# Designing an antibody Fv against Muldoonvirus glutaredoxin

The target is glutaredoxin from Muldoonvirus, possibly one domain of it: MIKVYGLPKRVENCYACKRTRQVLDALGVEYKYHEIYEMAGVISWKPGMRAVMQEARAVHGHSSVPLVYSGDTYVGGLRKLLEHLESLGYDTDI

The starting Fv, numbered sequentially along its heavy (H:) and light (L:) chains: VH: QVQLVQSGAEVKKPGASVKVSCKASGYTGRYSLISWVRQAPGQGLEWMGWIQPGDGETNYAQKLQGRVTMTTDTSTSTAYMELRSLRSDDTAVYYCARSADPTSLSRILWGRGTLVTVSS VL: DIQMTQSPSSVSASVGDRVTITCRASQGIDDYLAWYQQKPGKAPKLLIYAASSLKSGVPSRFSGSGSGTDFTLTISSLQPEDFATYYCQQYYDFKFTFGGGTKVEIK

The two are predicted to dock like this:
């Protein structure tokens, strides 16, 4: 199960987050998309998401979105996801 | 094999617009990127922007924001780049390039280029 | 936008020489760096992507190194067919900015 942590879908300024969903959808790869912020008048962390992002920074040096895991295994951002999928035999030329 | 076929050379006057086409002669993927890159005579390469055909999303170089429009016609597998309010320093060869994704260039393909000359 | 500064602007070298070209980004770009070769009248040809990954079919005398802001293209033993202009390109921010180019001339 691929887990993707990224900006709220309605925030159109994270192209990499959108592209990650496009690739996974196009390839038929099962995933969950976790929005890291709530957008209710002000931007605030969704419960648990600050901890997820802080751990990724501390353990993997990853401080950006998207943040991708395969199960509990750290993958990385968009480029690392594409490399991971290619290594599994997917053609990411969608 | 996939090839990118660009429209022919054009001569324009200052103030006019130009629309260069780039047709894929095979499947290029709905979510590939089509980039436009230009090169003035004797000068380096300048990235102008890209378009993603599947959803029409664009990303333009800041310098060209407001003067460039990139579009696609998915039924003909053709991308277009329109540059408006032409100046003499827009004289260049305009290339299109296709990449399978924005983070990997290993499968990039280039068109042959289209010369656009802007002169009085 | 990210600025790419490439040096030298030209180099004159003999067949068999080691040629080194550098590229510097105005901010960190991890390894999102490509190198291209361009000959007169031709479209650019990709040599290296991801800073150090050699494109299939490119001779092994070409190599890339670096990450972050400082990158190097090396031609370990220059050949006559390597006369060309070389460009770096960043693709970190999904805007594909090129360096100014380096013309390699064979003595």
């Amino acid at each position: 199960m691929i887990k993707v942590y990224g900006l709220p879908k309605r925030v159109e300024n994270c192209y990499a987050c959108k592209r990650t969903r496009q690739v996974l959808d196009a390839l038929g790869v099962e995933y969950k998309y976790h929005e890291i912020y709530e957008m209710a008048g002000v931007i605030s962390w969704k419960p648990g998401m600050r901890a997820v992002m802080q751990e990724a920074r501390a353990v993997h040096g990853h401080s950006s979105v998207p943040l991708v895991y395969s199960g509990d295994t750290y993958v990385g951002g968009l480029r690392k996801l594409l490399e991971h999928l290619e290594s599994l035999g997917y053609d990411t030329d969608i | 094999q996939v090839q990118l076929v660009q429209s022919g050379a054009e001569v324009k006057k200052p103030g006019a617009s130009v629309k260069v086409s780039c047709k894929a002669s095979g499947y290029t993927g709905r979510y590939s990127l089509i980039s436009w890159v230009r090169q003035a005579p004797g000068q380096g390469l300048e990235w102008m922007g890209w378009i993603q055909p599947g959803d029409g999303e664009t990303n333009y170089a800041q310098k060209l924001q407001g003067r460039v429009t990139m579009t696609t016609d998915t039924s003909t597998s053709t991308a277009y780049m329109e540059l408006r309010s032409l100046r003499s320093d827009d004289t260049a060869v305009y290339y299109c390039a296709r990449s399978a994704d924005p983070t990997s260039l290993s499968r990039i393909l280039w068109g042959r280029g289209t010369l656009v000359t802007v002169s009085s | 936008d990210i600025q790419m500064t490439q040096s030298p602007s030209s180099v004159s070298a003999s067949v068999g020489d080691r040629v080194t070209i550098t590229c510097r980004a105005s901010q960190g770009i991890d390894d999102y760096l490509a190198w291209y070769q361009q000959k007169p009248g031709k479209a650019p040809k990709l040599l290296i992507y991801a800073a150090s990954s050699l494109k299939s079919g490119v001779p092994s005398r070409f190599s890339g190194s670096g990450s972050g802001t400082d990158f190097t293209l090396t031609i370990s033993s220059l050949q006559p067919e390597d006369f060309a202009t070389y460009y770096c390109q960043q693709y970190y921010d999904f805007k594909f900015t090129f360096g100014g180019g380096t013309k390699v001339e064979i003595k």

All structures and binding effects here are predictions from computer-generated interfaces, not measurements.

## Step 1: H:Leu33Val

Does H:Leu33Val, in CDR-H1, compromise binding?

Prediction: Yes, it does. The leucine only grazes target Tyr15, and the valine variant cannot be placed reliably. Leucine may support the loop, but its contacts do not explain the loss. The starting design remains the parent.

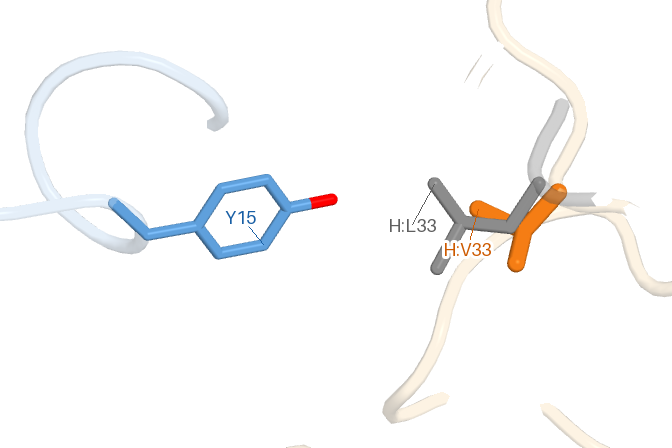
H:Leu33Val beside target Tyr15, with the old side chain gray, the new one orange and the target blue. Throughout, dashed lines are the polar contacts of just the one model drawn; the text follows the consensus of the predictions, so the two can differ.

## Step 2: L:Asp31Tyr

Does L:Asp31Tyr, in CDR-L1, make the binder stickier?

Prediction: No, far less sticky. The aspartate forms a salt bridge with target Arg79, which a neutral tyrosine cannot do. That is a likely cause, although the variant's pose is uncertain. The aspartate stays.

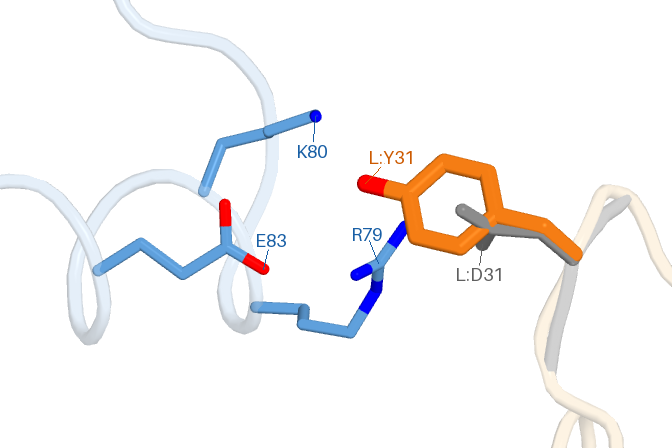
L:Asp31Tyr laid onto the parent's pose, with target Arg79, Lys80 and Glu83.

## Step 3: H:Tyr31His/H:Asp101Gln

Could you say whether H:Tyr31His/H:Asp101Gln favours binding?

Prediction: Yes, it is favourable. In CDR-H1, histidine keeps the backbone hydrogen bond to target Arg19 and the packing on Ile94, while losing Gln22 packing and, in this model, the backbone bond to Ile94.

In CDR-H3, the aspartate only rests against target Leu82. Glutamine does so too, and adds hydrogen bonds to Arg19 and the Thr92 backbone, as suits a longer amide that can both donate and accept. Neither substitution can claim the gain alone, and both enter the parent.

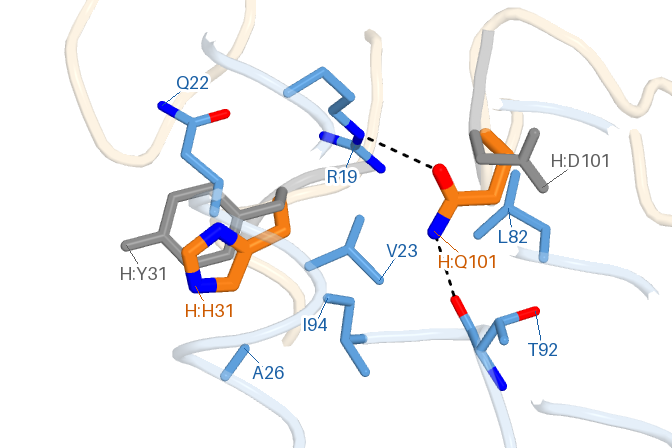
H:Tyr31His/H:Asp101Gln among target Arg19, Gln22, Val23, Ala26, Leu82, Thr92 and Ile94.

## Step 4: H:Glu57Thr

Should we expect H:Glu57Thr, in CDR-H2, to boost binding?

Prediction: Yes, a boost is likely. Both residues lie against target Tyr15, and a hydrogen bond to Lys18 replaces the salt bridge. H:Asp55 already pairs with that lysine, so a second acid may add little while costing more to strip of water. Threonine is carried forward.

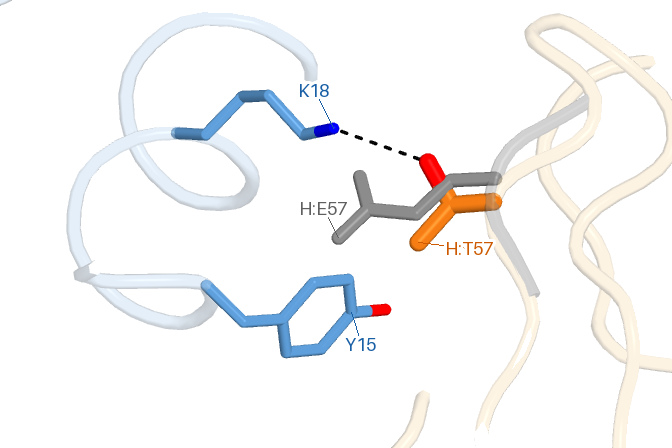
H:Glu57Thr with target Tyr15 and Lys18.

## Step 5: H:Pro53Leu

Does H:Pro53Leu, in CDR-H2, compromise binding relative to the parent?

Prediction: No, it is an improvement. Neither residue touches the target consistently. Elsewhere, H:His31 loses packing on target Ala26, and H:Arg107 on Asp93. None of this explains the gain, which may come from a change in loop shape. Leucine joins the parent.

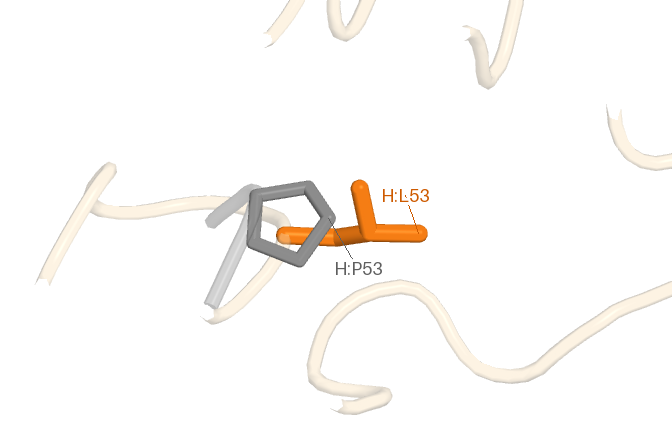
H:Pro53Leu, with no target residue near enough to draw.

## Step 6: L:Tyr32Lys

Is the binder stickier with L:Tyr32Lys in CDR-L1?

Prediction: No, much less sticky. The tyrosine lies against target Arg79, and aromatic rings make good partners for arginine. Lysine still reaches it but brings positive charge next to positive charge, so repulsion probably contributes. The parent is unchanged.

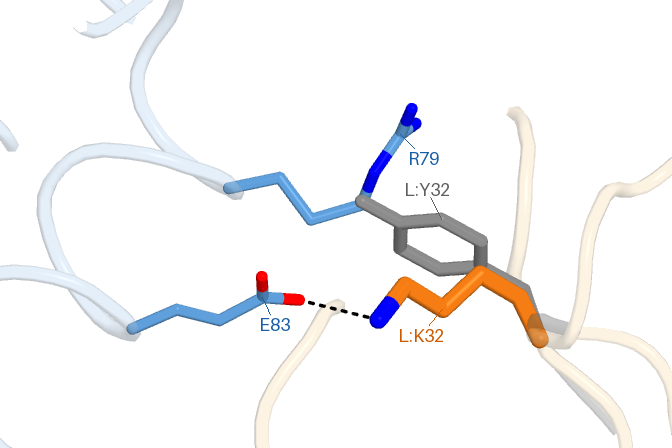
L:Tyr32Lys with target Arg79 and Glu83, the parent laid onto the new pose.

## Step 7: L:Tyr32Asn

Would L:Tyr32Asn be a favourable change for binding?

Prediction: No, it is unfavourable. Asparagine trades packing on target Arg79 for a hydrogen bond. H:Arg107 regains its packing on Asp93, but H:Thr57, H:Pro102 and H:Thr103 lose theirs on target Tyr15, Arg19 and Leu78, respectively. With no charge clash to blame, the ring itself appears to matter. Tyrosine stays.

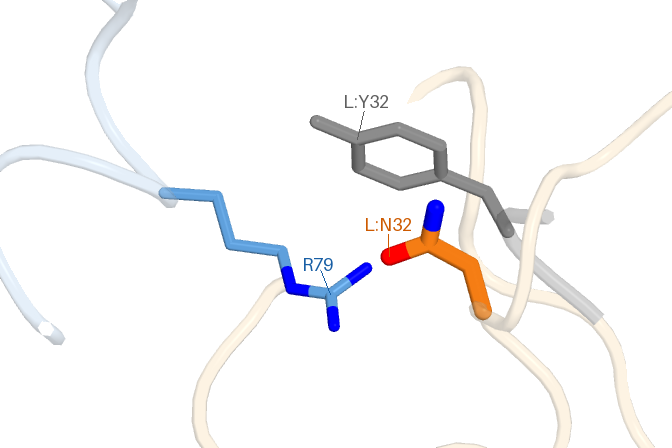
L:Tyr32Asn next to target Arg79.

## Step 8: H:Gly29Ser/H:Gln101Asp

Should we expect a boost in binding from H:Gly29Ser/H:Gln101Asp?

Prediction: No, expect a steep decline. The CDR-H1 glycine skims target Asp93 and Ile94, where a side chain may not fit. Restoring aspartate removes the amide that bonds to Arg19 and Thr92. The variant has no dependable pose, and either substitution could be responsible. Both are dropped.

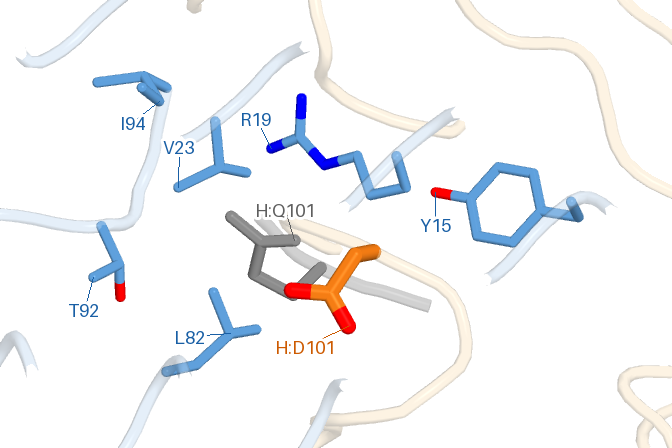
H:Gln101Asp among target Tyr15, Arg19, Val23, Leu82, Thr92 and Ile94.

## Step 9: H:Thr103Val/H:Ser104Trp

Does H:Thr103Val/H:Ser104Trp, in CDR-H3, compromise binding?

Prediction: No, it roughly matches the parent. Valine sits on target Leu78 and Arg79 as threonine does. The serine has no lasting contact, whereas tryptophan spreads over Leu82, Glu83 and Glu86. Covering charged groups may cost as much as the extra packing earns. The parent is kept.

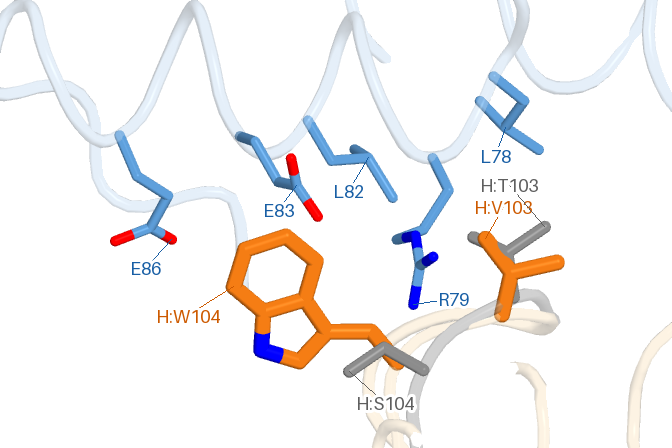
H:Thr103Val/H:Ser104Trp with target Leu78, Arg79, Leu82, Glu83 and Glu86.

## Step 10: H:Ser104Trp/L:Phe96Tyr

Does H:Ser104Trp/L:Phe96Tyr make the binder stickier?

Prediction: No, far less sticky. Tryptophan covers the same patch plus target Arg79, while neither ring at L:96, in CDR-L3, holds a target contact. H:His31 gains packing on target Arg19, but H:Gln52 and H:Pro102 lose their contacts with it, and H:Thr103 leaves Leu78.

Tryptophan is tolerated in step 9, so the new hydroxyl at L:96 may be disturbing the loops, though it is not tested alone. Neither substitution is kept.

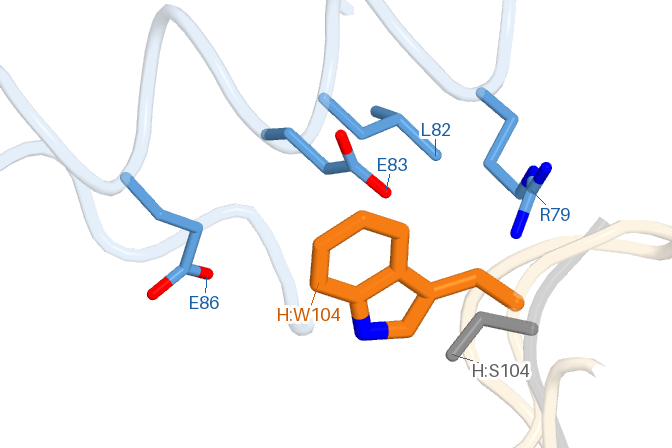
H:Ser104Trp against target Arg79, Leu82, Glu83 and Glu86.

## Step 11: H:Thr103Val

Could you say whether H:Thr103Val alone is favourable for binding?

Prediction: It is about neutral. Valine has nearly threonine's shape and preserves the packing on target Leu78 and Arg79, so the hydroxyl seems dispensable. This also suggests that tryptophan adds little in step 9. The parent keeps threonine.

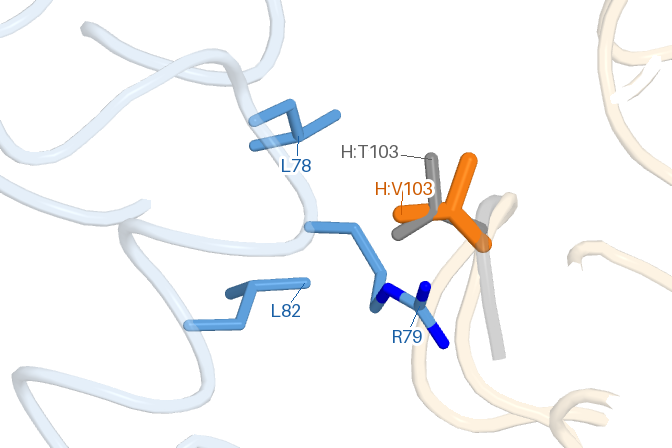
H:Thr103Val with target Leu78, Arg79 and Leu82.

## Step 12: H:Gln52Thr/H:Gln101Asp

Should we expect H:Gln52Thr/H:Gln101Asp to boost binding?

Prediction: No, expect a large decline. In CDR-H2, H:Gln52 hydrogen-bonds to target Tyr15, Arg19 and Gln22, while the shorter threonine merely brushes Tyr15. H:Asp101 loses the bonds to Arg19 and Thr92 and makes only faint contact.

CDR-H1 also rearranges: H:Arg30 moves its backbone bond from target Ile94 to Asp93, and H:His31 leaves Ile94 and packs on Arg19 instead of bonding to it. Losing both amides probably weakens the polar network, but their shares cannot be separated. The parent stands.

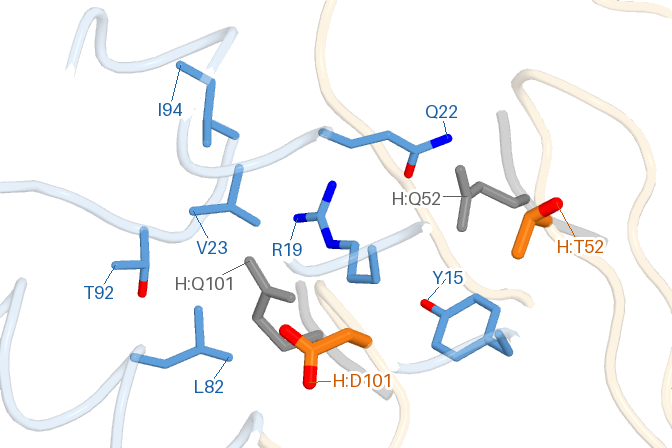
H:Gln52Thr/H:Gln101Asp among target Tyr15, Arg19, Gln22, Val23, Leu82, Thr92 and Ile94.

## Step 13: H:Gln52Asp

Does H:Gln52Asp compromise binding relative to the parent?

Prediction: No, the two are about level. Aspartate keeps the hydrogen bond and packing with target Tyr15 but gives up Arg19 and Gln22. H:Arg30 and H:His31 again let go of Ile94, and H:His31 loses its bond to Arg19.

Possibly in compensation, H:Arg30 forms a salt bridge with target Asp93, and H:His31 and H:Gln101 pack on Arg19. The full set of H:Gln52 bonds therefore looks optional, although glutamine is retained.

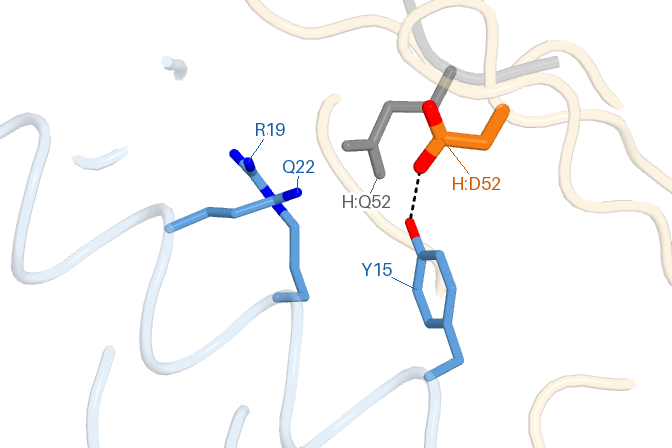
H:Gln52Asp with target Tyr15, Arg19 and Gln22.

## Step 14: H:Gly29Glu

Does H:Gly29Glu make the binder stickier?

Prediction: No, much less sticky. The glycine lies beside target Asp93 and Ile94, so glutamate would bring bulk and negative charge toward an acidic tail. The loop may also need glycine's flexibility, which would fit step 8 too. With no trustworthy pose, these remain inferences. Glycine stays.

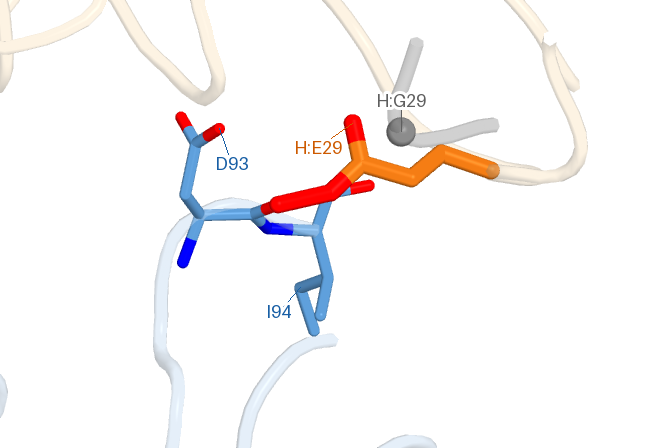
H:Gly29Glu near target Asp93 and Ile94.

## Step 15: H:His31Glu/H:Leu33Gln

Would you call H:His31Glu/H:Leu33Gln favourable for binding?

Prediction: No, it is strongly unfavourable. In the parent's model, histidine lies on target Ile94 and its backbone bonds to Arg19 and Ile94, while leucine grazes Tyr15 and Arg19. Replacing a ring with an acid and a hydrophobic residue with an amide may unsettle CDR-H1. The pose is unresolved and the blame cannot be divided. Both substitutions are discarded.

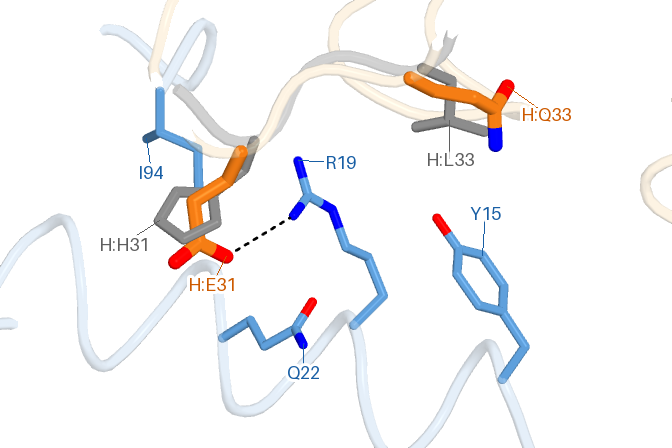
H:His31Glu/H:Leu33Gln with target Tyr15, Arg19, Gln22 and Ile94.

## Step 16: L:Asp31Pro

Should we expect L:Asp31Pro to boost binding?

Prediction: No, expect a sharp decline. The salt bridge to target Arg79 disappears, proline finds no stable contact, and H:Thr103 slips off Leu78. Proline may distort the loop, but the similar result with tyrosine points to the missing charge. The parent keeps aspartate.

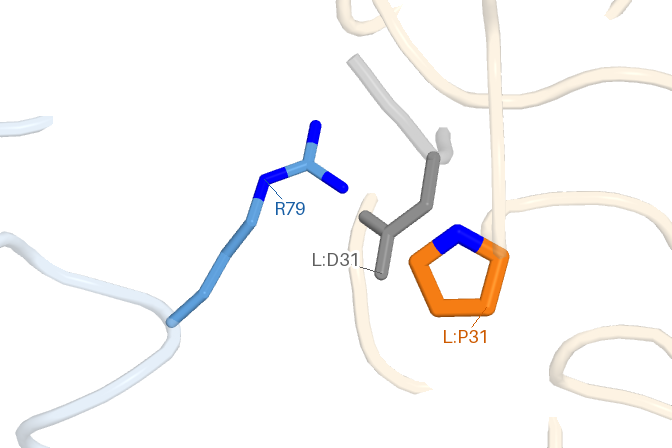
L:Asp31Pro beside target Arg79.

## What this target wants

The best design comes from step 5 and carries H:Tyr31His/H:Pro53Leu/H:Glu57Thr/H:Asp101Gln. It is predicted to bind far better than the start, with moderate confidence in the modelled interface.

Its sequence: VH: QVQLVQSGAEVKKPGASVKVSCKASGYTGRHSLISWVRQAPGQGLEWMGWIQLGDGTTNYAQKLQGRVTMTTDTSTSTAYMELRSLRSDDTAVYYCARSAQPTSLSRILWGRGTLVTVSS VL: DIQMTQSPSSVSASVGDRVTITCRASQGIDDYLAWYQQKPGKAPKLLIYAASSLKSGVPSRFSGSGSGTDFTLTISSLQPEDFATYYCQQYYDFKFTFGGGTKVEIK

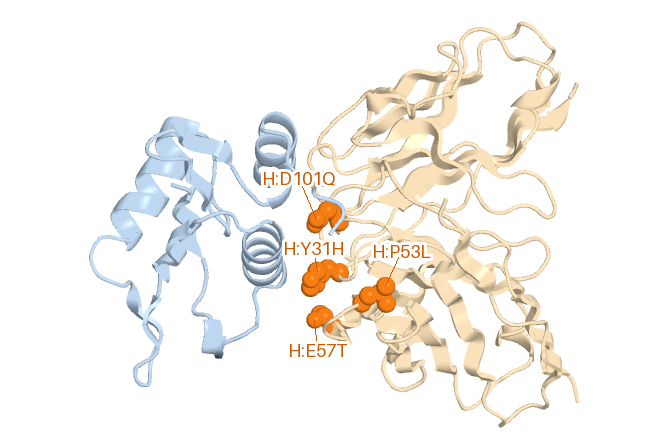
The final complex, with the target pale blue, the binder pale orange and the substituted side chains as orange spheres.

At target Arg79, the predictions favour an acid at L:31, an aromatic ring at L:32 and a small branched side chain, threonine or valine, at H:103.

Along the helix from target Tyr15 to Gln22, they favour rings for packing and polar groups for hydrogen bonds. H:Trp50, H:Pro102 and L:Phe94 surround Tyr15, though none is varied here, and either glutamine or aspartate at H:52 bonds to it. Target Lys18 is better served by H:Asp55 with neutral H:Thr57 than by two acids.

Around target Arg19 and the C-terminal tail, they favour H:His31 together with H:Gln101. The untested H:Arg98 and H:Arg107 supply positive charge for target Asp93, with H:Arg107 also reaching Glu86 and Asp91. Glycine at H:29 and leucines at H:33 and H:53 are preferred despite little or no direct contact.

The predictions argue against removing the acid or the ring beside target Arg79, placing lysine there, putting glutamate at H:29, or shortening H:33 to valine. Every combination that restores H:Asp101 also fares poorly, and added bulk at H:104 shows no benefit.